# Side-chain replacements in an antibody Fv directed at a bacterial endonuclease

The starting design was an antibody Fv that lay across the strands, helices and adjoining loops of a bacterial endonuclease. All structures and binding effects described here were inferred by computation, not observed.

Target sequence: MKEFIEKSNQAAAAYLNRRGYEIVEQPWEDDIDSPVSIVAQDEDALVFVSVAARRNSDSFPPEHVNQEELEGFAISWLKDNRDHADCAIRFDRIGLLLISPDRALIRHHVNAWGSCV

Starting design: VH: QVQLVESGGGVVRPGRSLRLSCAASGFTISKSGTNWVRQAPGKGLEWVAYISTDGNDKYYRDSVKGRFTISRDDSKNTLYLQMNSLRTEDTAVYYCARYSPNAISEYEEFWGMNVWGLGTTVTVSS VL: DIVMTQSPLSLSVTPGEPASISCRSSQSLLVAKEYNILDWYLQKPGHSPQLLIYLASNRLSGVPDRFSGSGSGTEYTLKISRVEAEDVGVYYCMQSLQYPLTFGQGTKLEIK

Here is the predicted structure of the unmutated complex.
Amino acid sequence: MKEFIEKSNQAAAAYLNRRGYEIVEQPWEDDIDSPVSIVAQDEDALVFVSVAARRNSDSFPPEHVNQEELEGFAISWLKDNRDHADCAIRFDRIGLLLISPDRALIRHHVNAWGSCV
Amino acid sequence: QVQLVESGGGVVRPGRSLRLSCAASGFTISKSGTNWVRQAPGKGLEWVAYISTDGNDKYYRDSVKGRFTISRDDSKNTLYLQMNSLRTEDTAVYYCARYSPNAISEYEEFWGMNVWGLGTTVTVSS
Amino acid sequence: DIVMTQSPLSLSVTPGEPASISCRSSQSLLVAKEYNILDWYLQKPGHSPQLLIYLASNRLSGVPDRFSGSGSGTEYTLKISRVEAEDVGVYYCMQSLQYPLTFGQGTKLEIK
Repeated sequence: MKEFIEKSNQAAAAYLNRRGYEIVEQPWEDDIDSPVSIVAQDEDALVFVSVAARRNSDSFPPEHVNQEELEGFAISWLKDNRDHADCAIRFDRIGLLLISPDRALIRHHVNAWGSCV
Repeated sequence: QVQLVESGGGVVRPGRSLRLSCAASGFTISKSGTNWVRQAPGKGLEWVAYISTDGNDKYYRDSVKGRFTISRDDSKNTLYLQMNSLRTEDTAVYYCARYSPNAISEYEEFWGMNVWGLGTTVTVSS
Repeated sequence: DIVMTQSPLSLSVTPGEPASISCRSSQSLLVAKEYNILDWYLQKPGHSPQLLIYLASNRLSGVPDRFSGSGSGTEYTLKISRVEAEDVGVYYCMQSLQYPLTFGQGTKLEIK
């Protein structure tokens, strides 16, 4: 379980790197239950990324996010990282669906605010 | 320069064994799922075996189960296929093939067998 | 086992003309209502197979845009908008949804 979550977060970071994002921090490394797994830079935007993964299923993980929790994380993070305080901010969601032990489909929701329920 | 190179093919009699090797360069073999695929003379492609990145999941086509063993030596960056109790119908060119480019993570994003070796020929005849 | 059936098994095409190859699976390859777990490969004469299309419709980097894949569920098509001499070889579809992985019989493309 912990290994699965760690590998999934690592895959999300690698995916973002391949898409040209700069990884700023990976909060999951200090707290595996962090609502934001990855903080990344996409050109002018600072992106707070939540990651979810699923295996043994025909469906991606639920897209639902807790908007208040994510906003709270971002506010707290920006207080501790004031050199980013003037960036435009964005919230993304990455879902992974494992087809086999080491093959996954990836679904990236840019600006995922509209996915809140 | 991502590359796979097979070796260990040869001519043997039925019932004998061979071990095929597939040396990887330009990427770490344990970071990609890898396959053996074979092609009998004048025939189509036939998947043979698969080993996952962590080595814990191995799959075989039914006709080779119990006779063939896929394995990997990470210190040598090399994939193996141990073929026991060979039959004339195992005569083929054997390719090794990788699912996606080597990535930082253990999960593959990229689908399909995108890197293939040149093949090594196994002939089983009396 | 998922059986993959290609048609035609042989195709002769005048250079510059289109070509179309069909692939049918014995069960659906669709996952999550969106992804079709099917690849297309080309084996040129005397060469190893090479990946052309993955997930039914995605061209691998470096594959010319005259190649396109389409289809969903149990039926898939590879199209070549204008066949060139370098496109000669045997085309295979393959499902990777479940083990054992299975190929179609192959379609030999020749120039008329």

Numbering is sequential along each chain; binder residues are marked VH or VL, and unmarked residues belong to the target. CDR-H3 spanned helices and strands, with VH Y107 nestled against the N-terminal helix, VH E109 paired with R18 and R19, and VH W111 covering I99 and R103 to L105. CDR-H2 met the target's P101–D102 loop, while CDR-L1 reached D58, F60, L105 and R107. Each variant was built on and compared with the best design so far, its parent.

## VH Y107M/VL V31N

Our calculations indicated that VH Y107M/VL V31N strongly disfavored complex formation. VH Y107 had rested against F4, K7, S8, A11, L98 and D102, while VL V31 had grazed a largely hydrophobic patch around I99. The variant could not be placed reliably, leaving the cause unresolved.

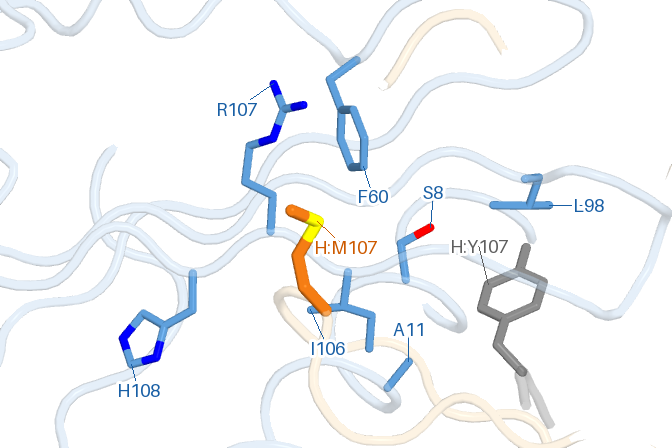
VH Y107M, overlaid on the parent's pose near S8, A11 and L98, with the old side chain gray, the new one orange and target residues blue. These views use one predicted model apiece and draw its polar contacts as dashes; only those that persist from model to model count as bonds in the text.

## VH S105N/VH W111F

There was reason to expect that VH S105N/VH W111F left binding about as strong. The asparagine only brushed A11 and A14, where serine had lain against Q10 and A11. Phenylalanine retained I99, R103 and L105 but, lacking the indole NH, lost the hydrogen bond to the A104 backbone. A smaller aromatic ring apparently sufficed, though the parent was retained.

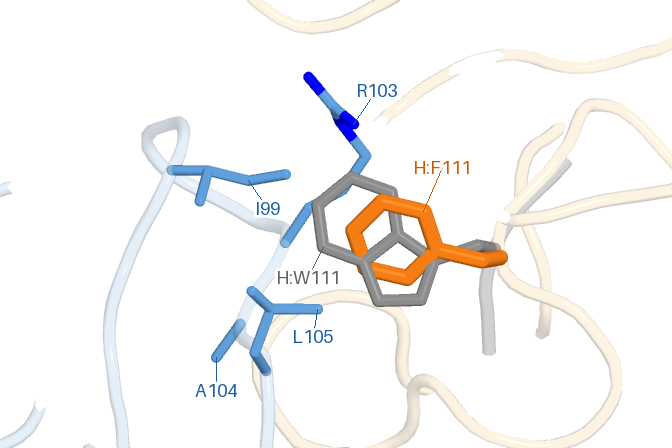
VH W111F beside I99, R103, A104 and L105.

## VH D57M/VL L55Y

With VH D57M/VL L55Y, binding was expected to persist essentially unchanged. Methionine extended the contact with target P101 to D102, and tyrosine met L105 as leucine had. New contacts around R103 may have offset the release of D102 by VH T53. Neither replacement was kept.

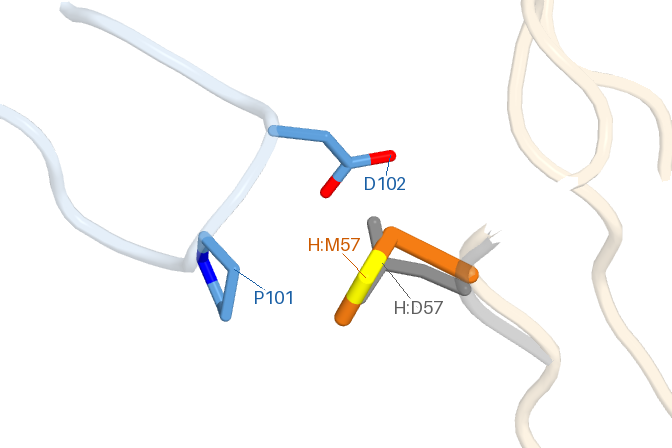
VH D57M beside target P101 and D102, with the parent overlaid on the new pose.

## VH Y99E/VL A32Y

VH Y99E/VL A32Y was predicted to reduce affinity sharply. VH Y99 had leaned on R103, and VL A32 had touched F60 while bonding to the D58 backbone. No dependable pose emerged. Lost aromatic packing or crowding near F60 could each have been responsible.

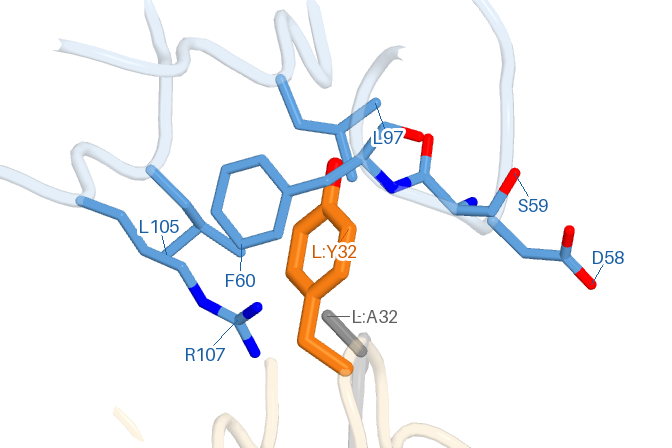
VL A32Y near D58, S59 and F60.

## VH D57E/VH S105N

The binder with VH D57E/VH S105N was a comparable predicted hit to the parent, which stayed in place. Glutamate preserved both the charge and the contact with target P101, while asparagine left Q10 and A11 to skim A14 and R18. The hydrogen bond from VH W111 to A104 again disappeared without evident cost.

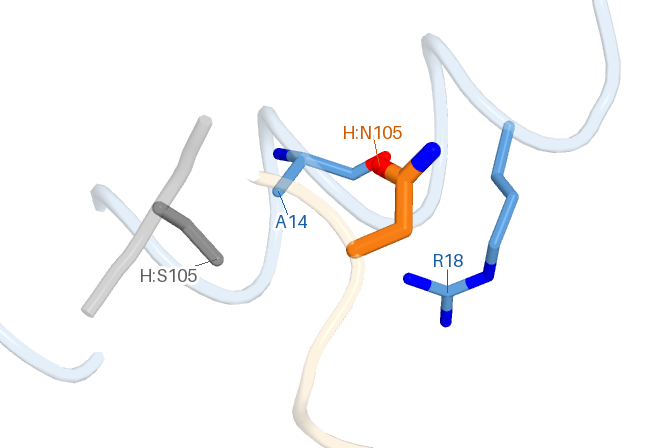
VH S105N near A14 and R18, with the parent overlaid on the new pose.

## VH N56K/VH Y107N

Our calculations indicated that VH N56K/VH Y107N favored complex formation, and this variant became the parent. Lysine formed a salt bridge with E3 from a previously unengaged position. Asparagine kept none of the tyrosine's extensive packing, and the pose shifted, separating VH E106 from K7. The tyrosine was therefore dispensable in this combination, although the gain could not be assigned to the new bridge alone.

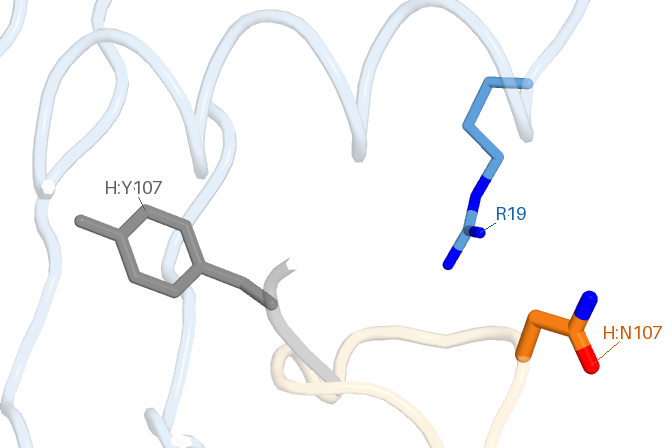
VH Y107N near R19, with the previous parent overlaid on the new pose.

## VH D57N/VH E106L

VH D57N/VH E106L was expected to make binding neither stronger nor weaker, and was not carried forward. Asparagine sat more loosely against target P101 than aspartate had, and leucine gave up the glutamate's marginal contact with R19. Neither acid seemed essential, though new CDR-H3 contacts with R18 may have compensated.

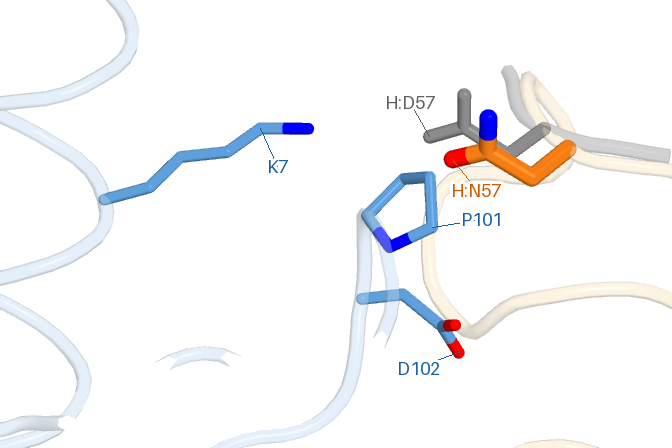
VH D57N near target K7, P101 and D102.

## VH G112A/VL K33N

When VH G112A/VL K33N was applied, modelled binding strengthened, and the variant became the parent. Neither position engaged the target consistently, before or after. The pose moved: VH N107 paired with the H108 backbone and VH P101 met R18, while VH W111 and VL I37 left L105. An indirect effect on loop shape was plausible, since alanine restricts a backbone more than glycine does.

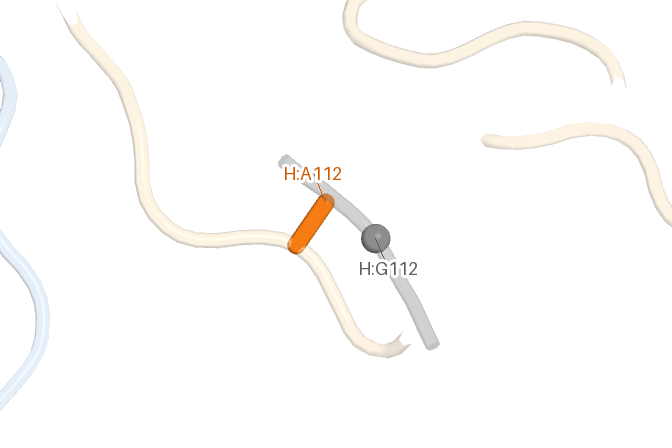
VH G112A, with no target residue near enough to be shown.

## VH S52R/VH P101D

VH S52R/VH P101D was predicted to reduce affinity greatly. Where serine had scarcely reached the target's P101–D102 loop, arginine pressed against it and bridged to E3, but also approached the positive K7. Aspartate retained the proline's contact with R18 and added a salt bridge. Repulsion from K7, or loss of proline's rigidity, may have outweighed the new ion pairs.

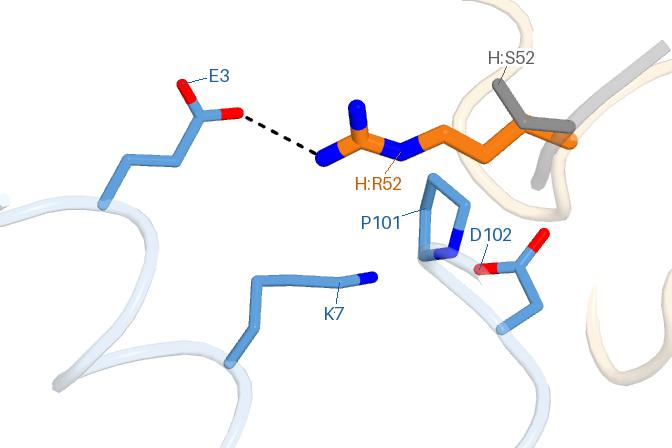
VH S52R among target E3, K7, P101 and D102.

## VH G33P/VL V31L

The binder with VH G33P/VL V31L was a weaker predicted hit than the parent. Leucine broadened the valine's contact with I99 to include D58 and L97. Proline grazed D102, which glycine had not engaged, while VH T53 lost its packing there. Backbone strain from proline was possible, but the contacts offered no clear explanation.

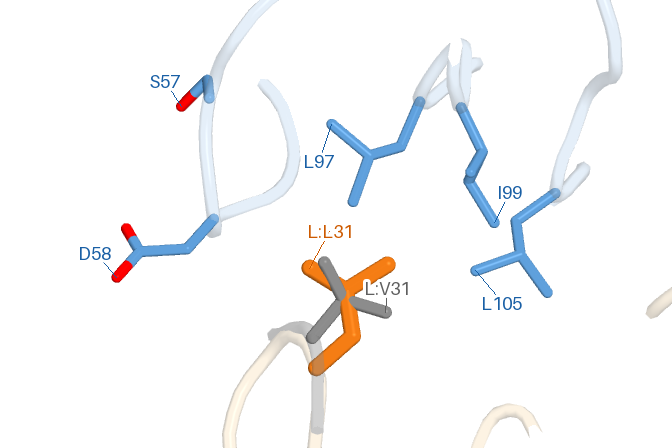
VL V31L beside D58, L97 and I99.

## VH K56H/VH E109L

Our calculations indicated that VH K56H/VH E109L disfavored complex formation. Histidine, shorter and mostly neutral, lost the lysine's bridge to E3. Leucine kept the Y15 contact and the backbone bond to I106, but could not replace the glutamate's bridges to R18 and R19. Poorer charge complementarity was the likely cost, even though VH E106 now paired with R19.

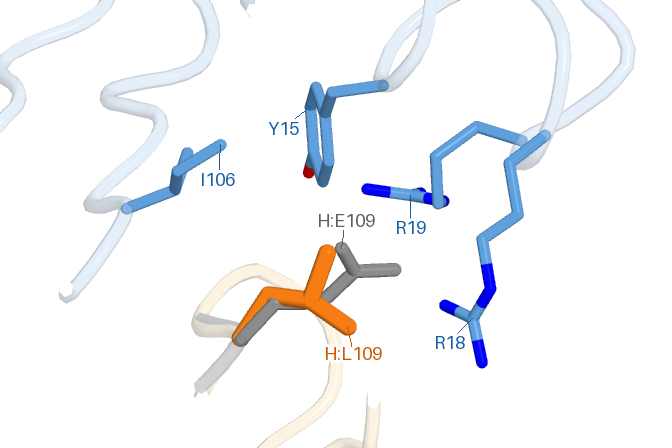
VH E109L among Y15, R18, R19 and I106.

## VH N102L/VH W111F

There was reason to expect that VH N102L/VH W111F made binding stronger, and both replacements were carried forward. VH position 102 had no lasting target contact with either side chain. Phenylalanine stayed against R103 without the tryptophan's backbone hydrogen bond, and neighboring VH F110 joined it there. VH W111F had earlier been part of a neutral pair, so the benefit may have depended on the leucine or on the altered pose.

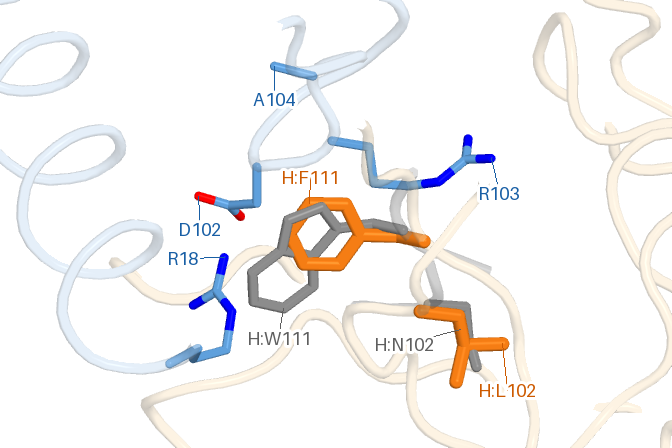
VH W111F and VH N102L with R18, D102, R103 and A104.

## VH D54S/VH P101D

With VH D54S/VH P101D, binding was expected to weaken. Serine removed an unfavorable approach to E3 but also the salt bridge to K7. Aspartate again added a bridge to R18, and again the variant fell behind, consistent with a structural role for VH P101, although that replacement was never tested alone.

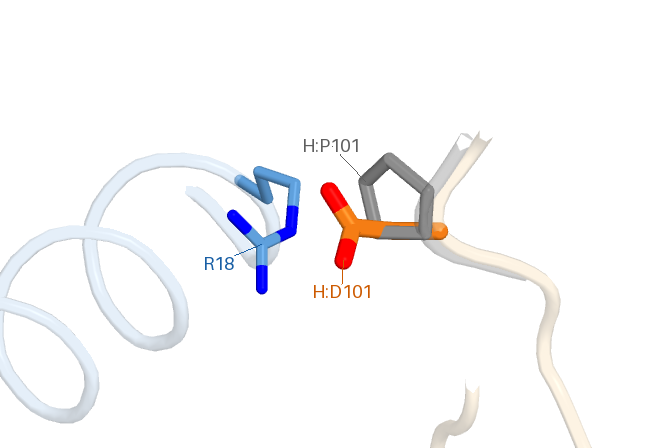
VH P101D beside R18.

## VH Y99R/VH E109R

VH Y99R/VH E109R was predicted to reduce affinity severely. Tyrosine had lain against R103, and glutamate had paired with R18 and R19, so both replacements introduced positive charge where the parent faced arginines. Repulsion was a reasonable inference, but no trustworthy pose was available to support it.

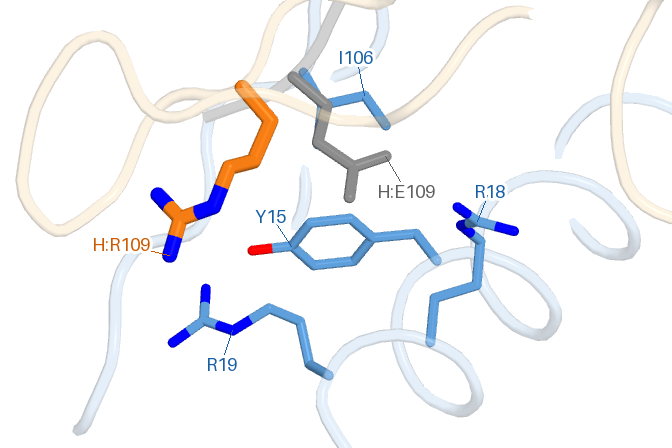
VH E109R near Y15, R18, R19 and I106.

## VL I37E/VL S96D

The binder with VL I37E/VL S96D was computed to be a weaker hit than the parent. Both acids formed salt bridges with R103, which isoleucine had only brushed and serine had hydrogen-bonded. Contacts with target P101, D58 and R107 were lost elsewhere. Stripping water from carboxylates gathered around one arginine may have cost more than the bridges returned.

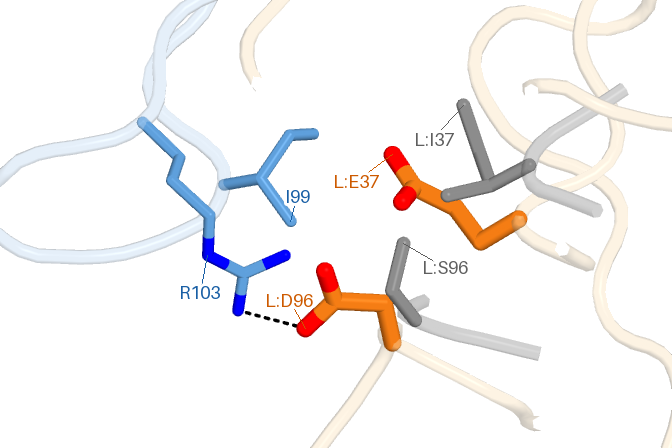
VL S96D and VL I37E beside I99 and R103.

## The final design

The best design combined VH N56K/VH Y107N, VH G112A/VL K33N and VH N102L/VH W111F. It was predicted to bind far better than the starting Fv, through a confidently modelled interface.

Final design: VH: QVQLVESGGGVVRPGRSLRLSCAASGFTISKSGTNWVRQAPGKGLEWVAYISTDGKDKYYRDSVKGRFTISRDDSKNTLYLQMNSLRTEDTAVYYCARYSPLAISENEEFFAMNVWGLGTTVTVSS VL: DIVMTQSPLSLSVTPGEPASISCRSSQSLLVANEYNILDWYLQKPGHSPQLLIYLASNRLSGVPDRFSGSGSGTEYTLKISRVEAEDVGVYYCMQSLQYPLTFGQGTKLEIK

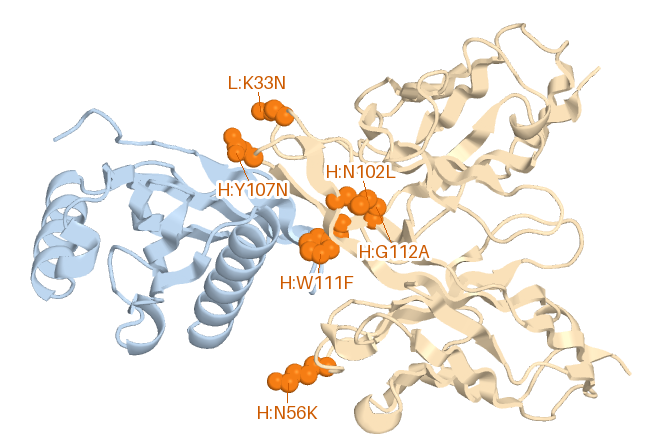
The final complex, with the target pale blue, the binder pale orange and side chains that differ from the start as orange spheres.

## What the target asked of a binder

The predictions favored charges matched to the target's helices: an acid at VH 109 for R18 and R19, lysine at VH 56 for E3, and aspartate at VH 54 for K7. Along the strand, VH N107 and VH E109 paired with the backbones of H108 and I106, while acidic VH E108 and VL E34 met R107.

Around R103, the favored arrangement was aromatic packing from VH Y99, VH F110 and VH F111, with neutral hydrogen bonding from VL S96. The hydroxyl-bearing VH Y50 and VH T53 held D102, and small VL A32 and aromatic VL Y35 covered F60.

Because replacements came in pairs, individual preferences remained tentative. The predictions argued against positive charge facing the target's arginines, clustered acids at R103, bulk at VL 32, proline at VH 33 and exchanging VH P101 for aspartate. Added salt bridges did not guarantee a predicted gain, whereas replacements with no direct contact could bring one.